# Interface review of a minibinder for a Leuconostoc citreum GGDEF domain-containing protein

Target sequence: MFEPLKYLRQTLAIAVIDLDYFKIVNDQYGHSMGNQVLVTFSQHLHQGLKLELGEDNFELYRYGGEEFVVTIKTLKEKSMVALFDMLQTSISNVDITSLDQKLSFSAGIAYLANHDFDPVKTFDIADKLLYVAKTSGREQTRIEKLESASEIEEH

Starting binder: MEKEDLIDILAIAFMHQLMKNRNAKDIEDLPISLTIFYTEDGEEKEVEIDGPTLNEFKDAIKKVFKLSDEEAKEIFNEAIELVKEALKKRQ

Computed backbone of the complex, before any changes:
Amino acid sequence: MFEPLKYLRQTLAIAVIDLDYFKIVNDQYGHSMGNQVLVTFSQHLHQGLKLELGEDNFELYRYGGEEFVVTIKTLKEKSMVALFDMLQTSISNVDITSLDQKLSFSAGIAYLANHDFDPVKTFDIADKLLYVAKTSGREQTRIEKLESASEIEEH
Amino acid sequence: MEKEDLIDILAIAFMHQLMKNRNAKDIEDLPISLTIFYTEDGEEKEVEIDGPTLNEFKDAIKKVFKLSDEEAKEIFNEAIELVKEALKKRQ
């Protein structure tokens, strides 16, 4: 039984998330409002993930001003779609005083059908899917199911 | 957070920063900022970890996660190797 940690550790999906129009918030309302938006967005994202997944079943982190990454350990692909649709609805209902802009995000998700996890390649695929979400009108999630390691390398 | 989760997070952070900083020729000179979100006693919390260089970032990670010198070396070497392998395939 030397491999139970390996199974429990294996990531099933990487989501790359970008707050829509964050540069416009900074440009129109100033960096103080931009920071408040960022803090509020991150709190709602964290709470939603914790509620739906449980705190031991994901890792959430941010690098670069408005870009977030989630590693997810427990959901199957179609539950992933439902989760991110719910997160999008939850964020759209957030009100920030003096902000006349509805919050939304774009996301790319690479979901693995097997346990052959490569974090950097999986991130790269999710990041490309995020780019598609952003260039297709934002406020949407793009997900791709990867069936094998060779499919990961093709992307 | 498990050791392997931290390795994965670091590899992704390094790769993301390299992609954003095309003028950087070496991971060792890359400024890295990472915010990690976690829950402690039912409360949502975050820690921001900054390093103008890889060594400073490593020292900050070591302090936050209370790693020995050898644990930090192993974790960072593994993360860097994941990035190097990915960079070879992107060329």
């Amino acid at each position: 039984m030397f491999e139970p940690l390996k199974y429990l550790r294996q990531t099933l999906a990487i989501a790359v998330i970008d707050l829509d129009y964050f540069k416009i918030v900074n440009d129109q309302y100033g960096h103080s409002m931009g920071n408040q938006v960022l803090v509020t967005f991150s709190q709602h994202l964290h709470q939603g993930l914790k509620l739906e997944l449980g705190e031991d079943n994901f890792e959430l982190y941010r690098y670069g001003g408005e870009e977030f990454v989630v590693t997810i350990k427990t959901l199957k692909e179609k539950s992933m779609v439902a989760l991110f649709d719910m997160l999008q609805t939850s964020i759209s209902n957030v009100d920030i005083t003096s902000l006349d802009q509805k919050l939304s995000f774009s996301a790319g998700i690479a979901y693995l059908a097997n346990h052959d996890f490569d974090p950097v390649k999986t991130f790269d695929i999710a990041d490309k899917l995020l780019y598609v979400a952003k260039t297709s009108g934002r406020e949407q999630t793009r997900i791709e199911k990867l069936e094998s390691a060779s499919e990961i390398e093709e992307h | 957070m498990e050791k392997e989760d931290l390795i994965d997070i670091l590899a992704i952070a390094f790769m993301h920063q390299l992609m954003k900083n095309r003028n950087a020729k070496d991971i060792e000179d890359l400024p890295i900022s990472l915010t990690i979100f976690y829950t402690e006693d039912g409360e949502e919390k975050e820690v921001e970890i900054d390093g103008p260089t890889l060594n400073e970032f490593k020292d900050a990670i070591k302090k936050v996660f209370k790693l020995s010198d050898e644990e930090a070396k192993e974790i960072f070497n593994e993360a860097i190797e994941l990035v190097k392998e990915a960079l070879k395939k992107r060329q």

Every structure and every effect on binding described here was computed, and none was measured in an experiment.

## The binder's strands

Trial 1 made two edits to the binder: I36→V in the first strand, which lay against target Y61, and E46→Q in the second, which grazed target S42. The variant scored level with the starting design, which remained the current lead. V36 still reached Y61 and Q46 had no lasting contact, so neither the extra methyl group nor the charge seemed important.

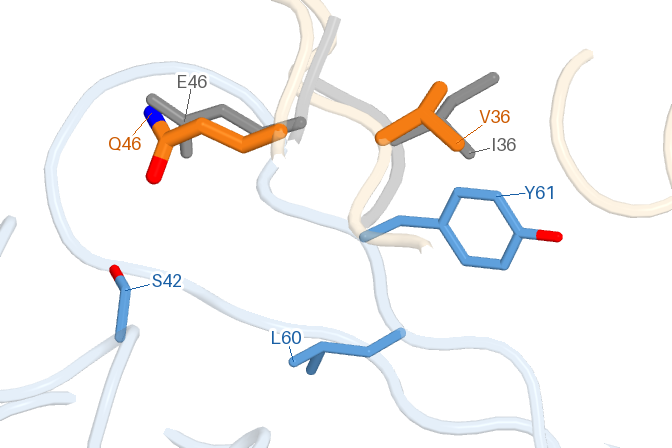
Binder edits I36→V and E46→Q near target S42, L60 and Y61, with old side chains gray, new ones orange and target residues blue. Throughout, dashed lines are the polar contacts of just the one model drawn; only those that persist from model to model count as bonds in the text.

Trial 2 combined L34→G and F37→Y. L34 had rested on target Y61 and Y63. F37 had nestled among target S42, H46, L60, Y61, R62 and F68, its backbone hydrogen-bonded to L60. The pair scored far below the current lead. Y37 kept those partners and added a hydrogen bond to R62, but G34 only brushed the target and the binder moved. Glycine probably removed hydrophobic cover and loosened the strand.

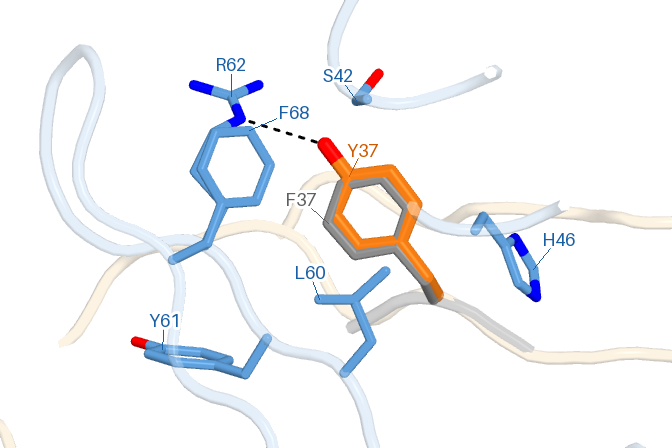
F37→Y among target S42, H46, L60, Y61, R62 and F68.

Trial 3 brought L34→D, Y38→G, G42→A and E44→D. Besides L34's tyrosine contacts, Y38 had skimmed target H46, the G42 backbone had hydrogen-bonded to target K50, and E44 had lain along target H46 and Q47 while salt-bridging K50. By the model, this variant was far less likely to bind. It could not be placed reliably. A carboxylate against aromatic rings and a glycine within a strand were both plausible causes.

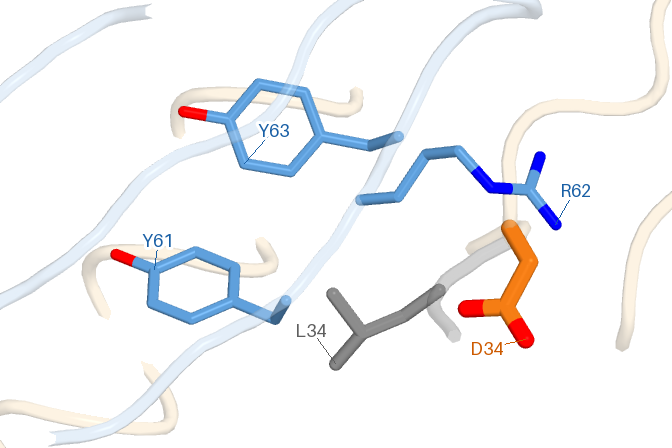
L34→D, overlaid on the earlier pose, beside target Y61, R62 and Y63.

## The helices and the neighboring strand

Trial 4 tested M1→I, at a terminus that brushed target E59, and K20→Q, at a first-helix lysine salt-bridged to target E67. The score was essentially unchanged. Neither new residue held a contact, suggesting that this salt bridge was dispensable.

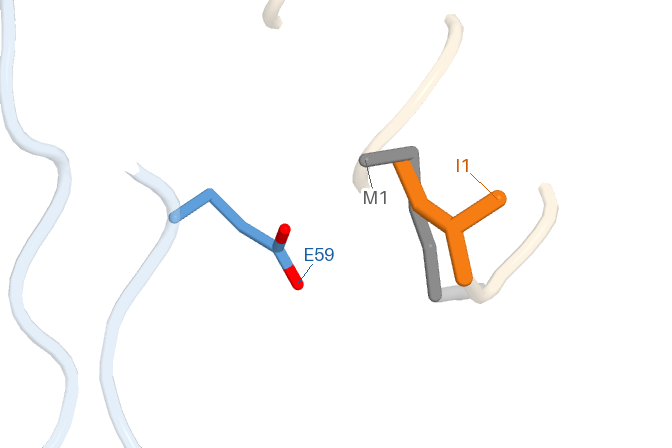
M1→I near target E59.

Trial 5 made A11→I, I12→V, L34→E and Y38→A. In the first helix, A11 had grazed target V120 and I12 had sat among target Y63, P119 and F123. L34 had covered target Y61 and Y63, and Y38 had skimmed target H46. The variant underperformed badly in silico. The binder settled differently, with I11 against target Y7 and L8, V12 away from P119, and E34 touching only Y63. Charge at 34 was again a suspect, though added bulk at 11 could also have displaced the helix.

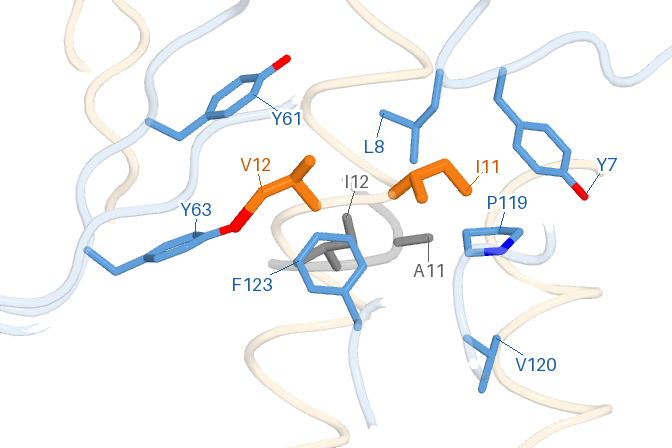
I12→V and A11→I with target Y7, L8, Y61, Y63, P119, V120 and F123.

Trial 6 paired D5→T with R90→Y. D5 had formed a salt bridge with target K73 despite lying near the acidic E59, and R90, in the third helix, had formed one with target D124. The result scored far below the current lead. T5 merely brushed E59, Y90 leaned on target V120 and K121, and binder I12 left Y63 and P119 as the binder moved. The two charge pairs may have helped hold its orientation.

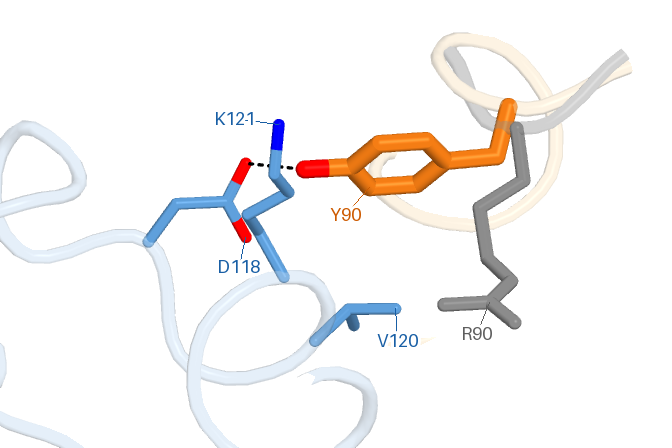
R90→Y near target D118, V120 and K121, with the old binder overlaid on the new pose.

Trial 7 introduced I9→F, A11→L, F37→Q and Y38→E. I9 had touched target Y61 and F37 had filled the pocket by target L60 and F68, while A11 and Y38 had been marginal contacts. The model found binding much less likely and gave no dependable placement. A polar amide was probably a poor substitute for the ring at 37, although the larger helix residues might also have crowded the interface.

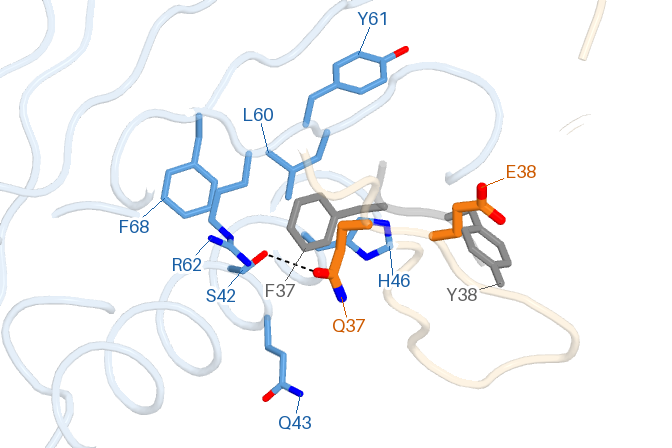
F37→Q and Y38→E with target S42, Q43, H46, L60, Y61, R62 and F68.

Trial 8 tried K20→Y, at the lysine paired with target E67, and Y38→R, at the tyrosine skimming target H46. It matched the current lead in silico. Y20 lay against target D127 and hydrogen-bonded to it, while R38 stayed at the fringe. Both positions appeared to have some latitude.

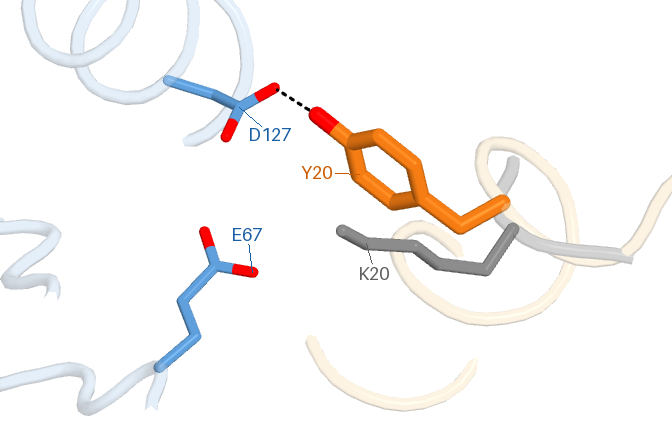
K20→Y with target E67 and D127.

## The pocket by target H46 and the interface rim

Trial 9 made E2→D, M15→F, L34→A and F37→L. E2 had no regular partner, M15 had touched target V120, L34 had covered the target's Y61 and Y63, and F37 had occupied its pocket. The variant scored far lower than the current lead. F15 extended to target F123 and D124, but A34 made only glancing contact and L37 retained just L60. Binder E44 also lost its salt bridge to K50. Shrinking both strand residues likely cost more than any gain at 15.

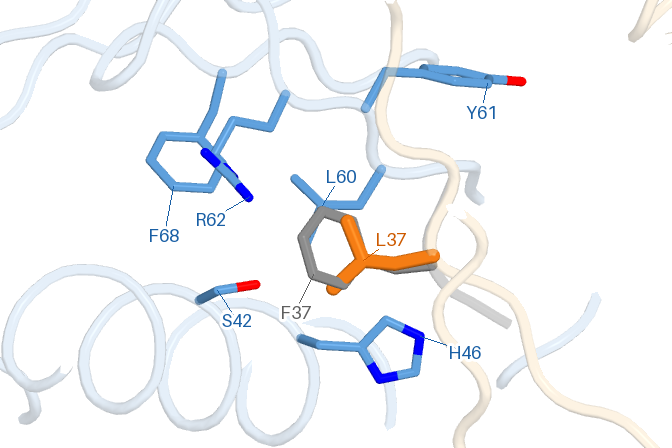
F37→L among target S42, H46, L60, Y61, R62 and F68.

Trial 10 combined F37→T, Y38→H, G42→Y and L82→W. These replaced the pocket ring, its neighbor by target H46, the glycine bonded to target K50, and a third-helix leucine that grazed target P119 and V120. Binding became far less likely, by the model. T37 touched only H46 and lost the backbone bond to L60, and Y42 found no partner. W82 reached target F2, L5, L8 and P119, which apparently could not offset a vacated pocket.

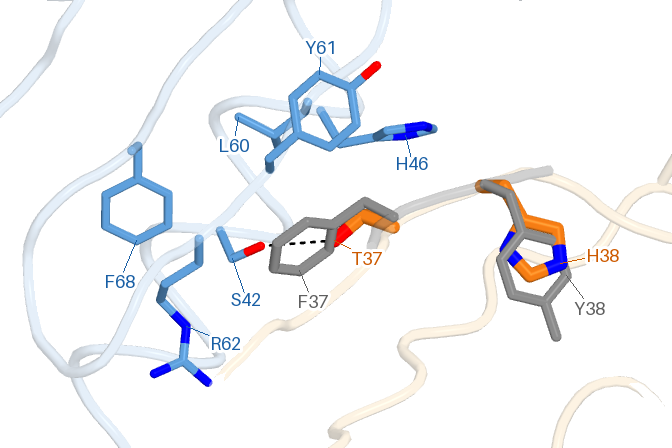
F37→T and Y38→H with target S42, H46, L60, Y61, R62 and F68.

Trial 11 tested E4→M, I36→A, Y38→F and L82→F. I36 had lain against target Y61, and the others had lightly touched target R9, H46 and P119/V120, respectively. This set underperformed by a wide margin in silico. M4 met target Y7, A36 kept Y61, F38 stayed peripheral, and F82 reached target F2, L5, L8 and P119. These contacts did not explain the drop. Alanine at 36 or a ring at 82 might have disturbed the binder's own core.

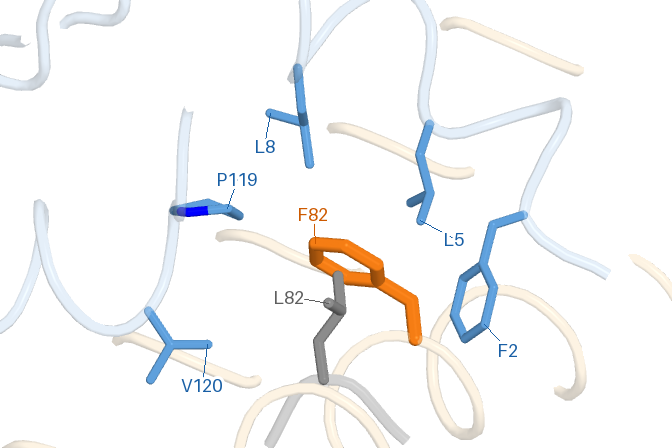
L82→F with target F2, L5, L8, P119 and V120.

Trial 12 made F37→R, Y38→K, E44→R and R90→E. F37 had filled the pocket, Y38 had skimmed target H46, and E44 and R90 had salt-bridged target K50 and D124. The score fell far below the current lead's. R37 kept only H46, K38 touched nothing consistently, R44 switched to target E55, and E90 sat near the like-charged D124. Losing the ring and reversing two matched charges probably compounded each other.

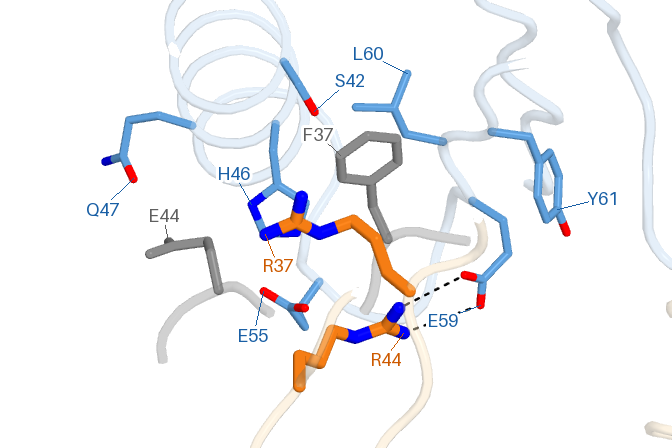
F37→R and E44→R with target S42, H46, Q47, E55, E59, L60 and Y61.

Trial 13 brought I9→T, S33→R, E44→A and V83→F. I9 had touched target Y61, and E44 had engaged target H46, Q47 and K50. S33 had brushed target R62 and Y63, and V83 target V120. The variant scored below the current lead, though less severely. T9 kept Y61, R33 remained marginal and F83 made no lasting contact. A44 retained only H46, making the lost K50 salt bridge a plausible contributor.

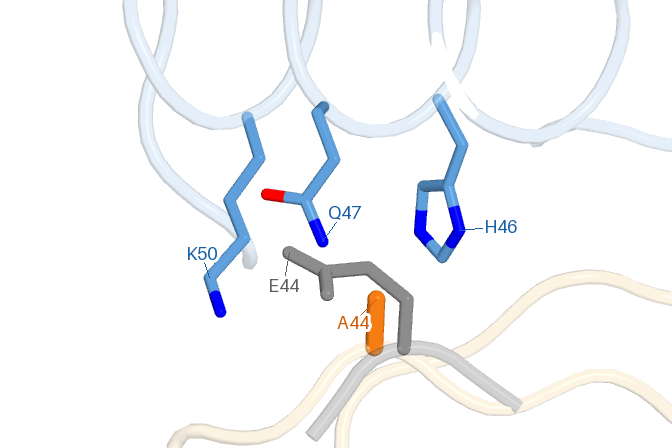
E44→A beside target H46, Q47 and K50.

## The first helix and its surroundings

Trial 14 paired D8→N with H16→K. D8 had rested on target P119, and H16 had lain against target Y63 and F123 while hydrogen-bonding to E67. By the model, binding was about as likely as before. N8 added target F117, and K16 kept both rings and formed a salt bridge with E67. Lysine's long chain and charged tip seemed to cover histidine's roles.

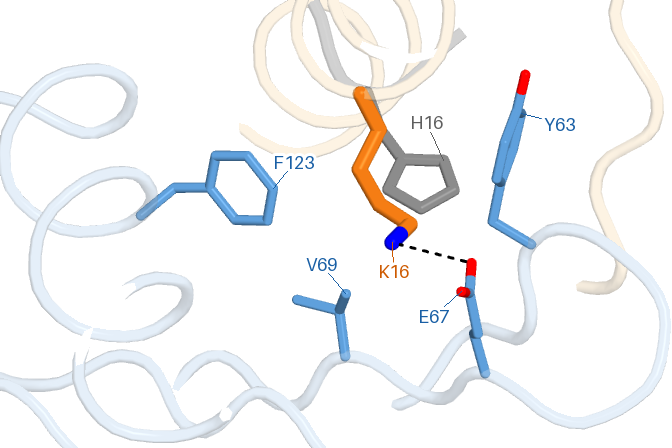
H16→K with target Y63, E67, V69 and F123.

Trial 15 combined M15→G, H16→R, F37→Y and T39→N. M15 had touched target V120, H16 had bonded to target E67, F37 had filled the pocket, and T39 had lain by target K50 and E55. The variant scored on a par with the current lead. G15 lost contact, R16 salt-bridged E67, and N39 hydrogen-bonded to target H46 and K50. Y37 stayed in the pocket and hydrogen-bonded to R62. Gains and losses may have cancelled, but tyrosine's acceptance here pointed to L34→G as the likelier problem in trial 2.

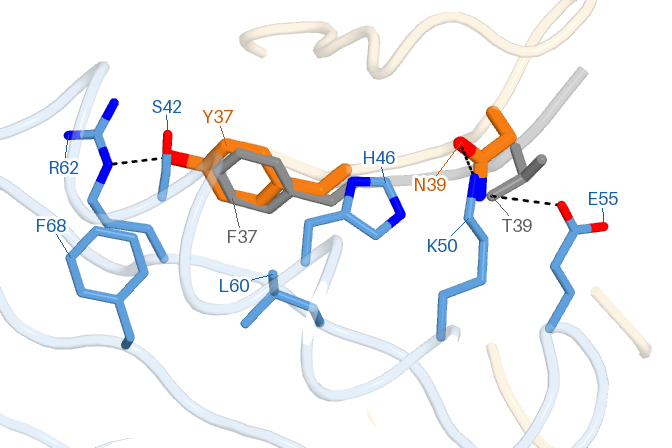
F37→Y and T39→N with target S42, H46, K50, E55, L60, R62 and F68.

Trial 16 tested E4→N and Y38→R, whose original residues had grazed target R9 and H46. No real difference emerged in silico. N4 brushed target K6 and R9, and R38 still skimmed H46, so both probably contributed little directly.

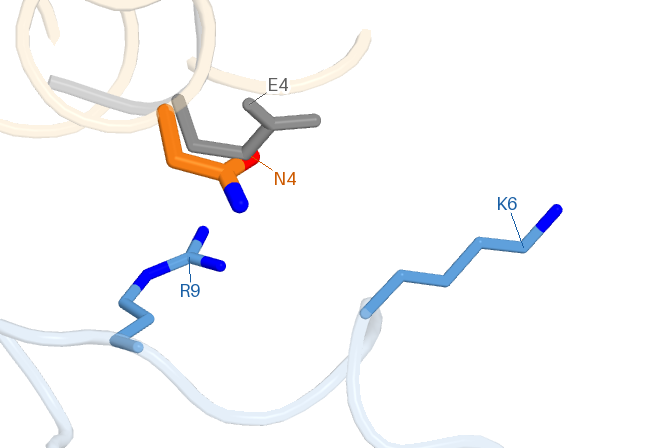
E4→N near target K6 and R9.

Trial 17 made D8→N and M15→Y, at residues that had touched target P119 and V120, respectively. The variant outperformed the current lead in silico and replaced it, carrying both edits forward. N8 added target F117, while Y15 spread across target V120, F123 and D124 and hydrogen-bonded to D124. Since D8→N had appeared in the level trial 14, the tyrosine was the likelier source of the gain, though it was never tested alone. Its ring could cover nonpolar surface while its hydroxyl satisfied the carboxylate.

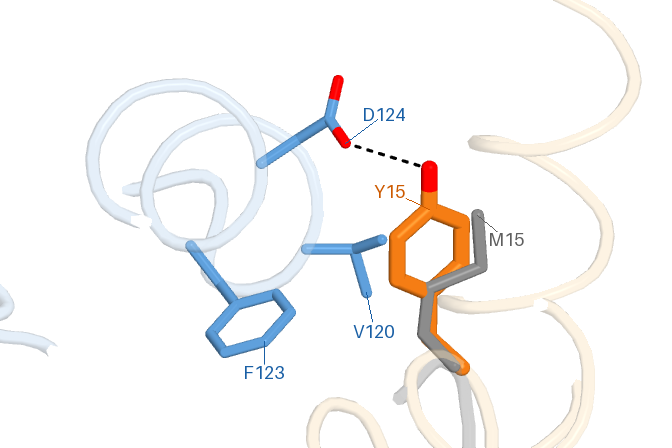
M15→Y with target V120, F123 and D124.

Trial 18 added I12→V, H16→R, L34→V and A86→Y to that design. I12 had sat among target Y63, P119 and F123, and H16 had bonded to target E67. L34 had covered target Y61 and Y63, and A86, in the third helix, had touched target V120. The combination scored above the current lead, and all four edits were kept. Both valines preserved their predecessors' contacts, and R16 salt-bridged E67. Y86 lay along target V120, K121 and D124 and hydrogen-bonded to D124, while binder F37 lost contact with R62. The added polar bonds and a hydrophobic, strand-favoring valine at 34 may all have helped, but no edit was isolated.

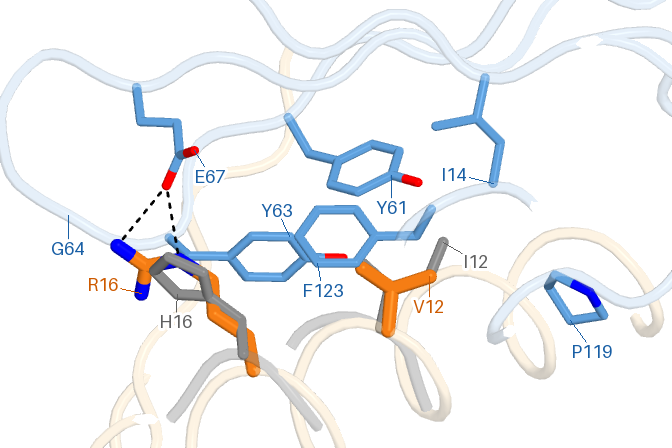
I12→V and H16→R with target I14, Y61, Y63, G64, E67, P119 and F123.

## What the predictions favor against this target

The design from trial 18 was the best overall. It scored above the start, had a confidently predicted interface, and carried D8→N, I12→V, M15→Y, H16→R, L34→V and A86→Y.

Final binder: MEKEDLINILAVAFYRQLMKNRNAKDIEDLPISVTIFYTEDGEEKEVEIDGPTLNEFKDAIKKVFKLSDEEAKEIFNEAIELVKEYLKKRQ

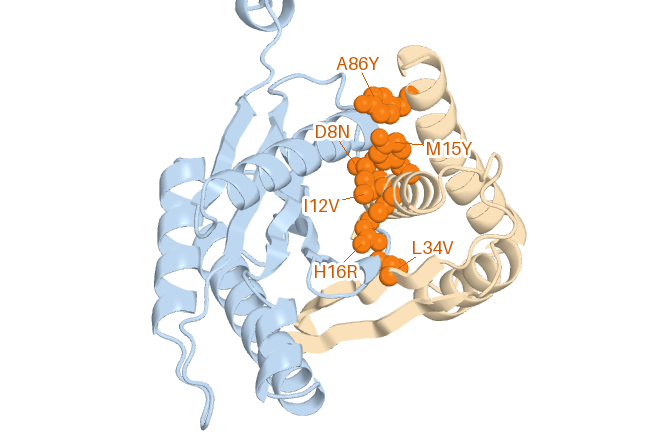
The final complex, with the target pale blue, the binder pale orange and side chains that differ from the start as orange spheres.

The predictions favored a binder strand paired with the target backbone at L60 and R62 through binder positions 37 and 35. That strand did best with phenylalanine or tyrosine at 37, in the pocket by target H46, L60 and F68, and leucine or valine at 34, over target Y61 and Y63.

On the helices, they favored isoleucine or valine at 12, against target Y63, P119 and F123, and a hydrogen-bond donor at 16, facing target E67, with arginine in the best design. Tyrosines at 15 and 86 covered target V120 and bonded to D124. The leading designs all kept binder D5, E44 and R90 opposite target K73, K50 and D124, and G42 beside K50. Binder positions 1, 4, 20 and 46 accepted some change.

The predictions argued against glycine, alanine or an acid at 34, a non-aromatic residue at 37, and loss of the charge pairs at 5, 44 and 90. Bulkier residues at 11 or 82 also appeared only in poorly scoring variants, even when they gained contacts. Because every trial combined edits, these remain inferred preferences.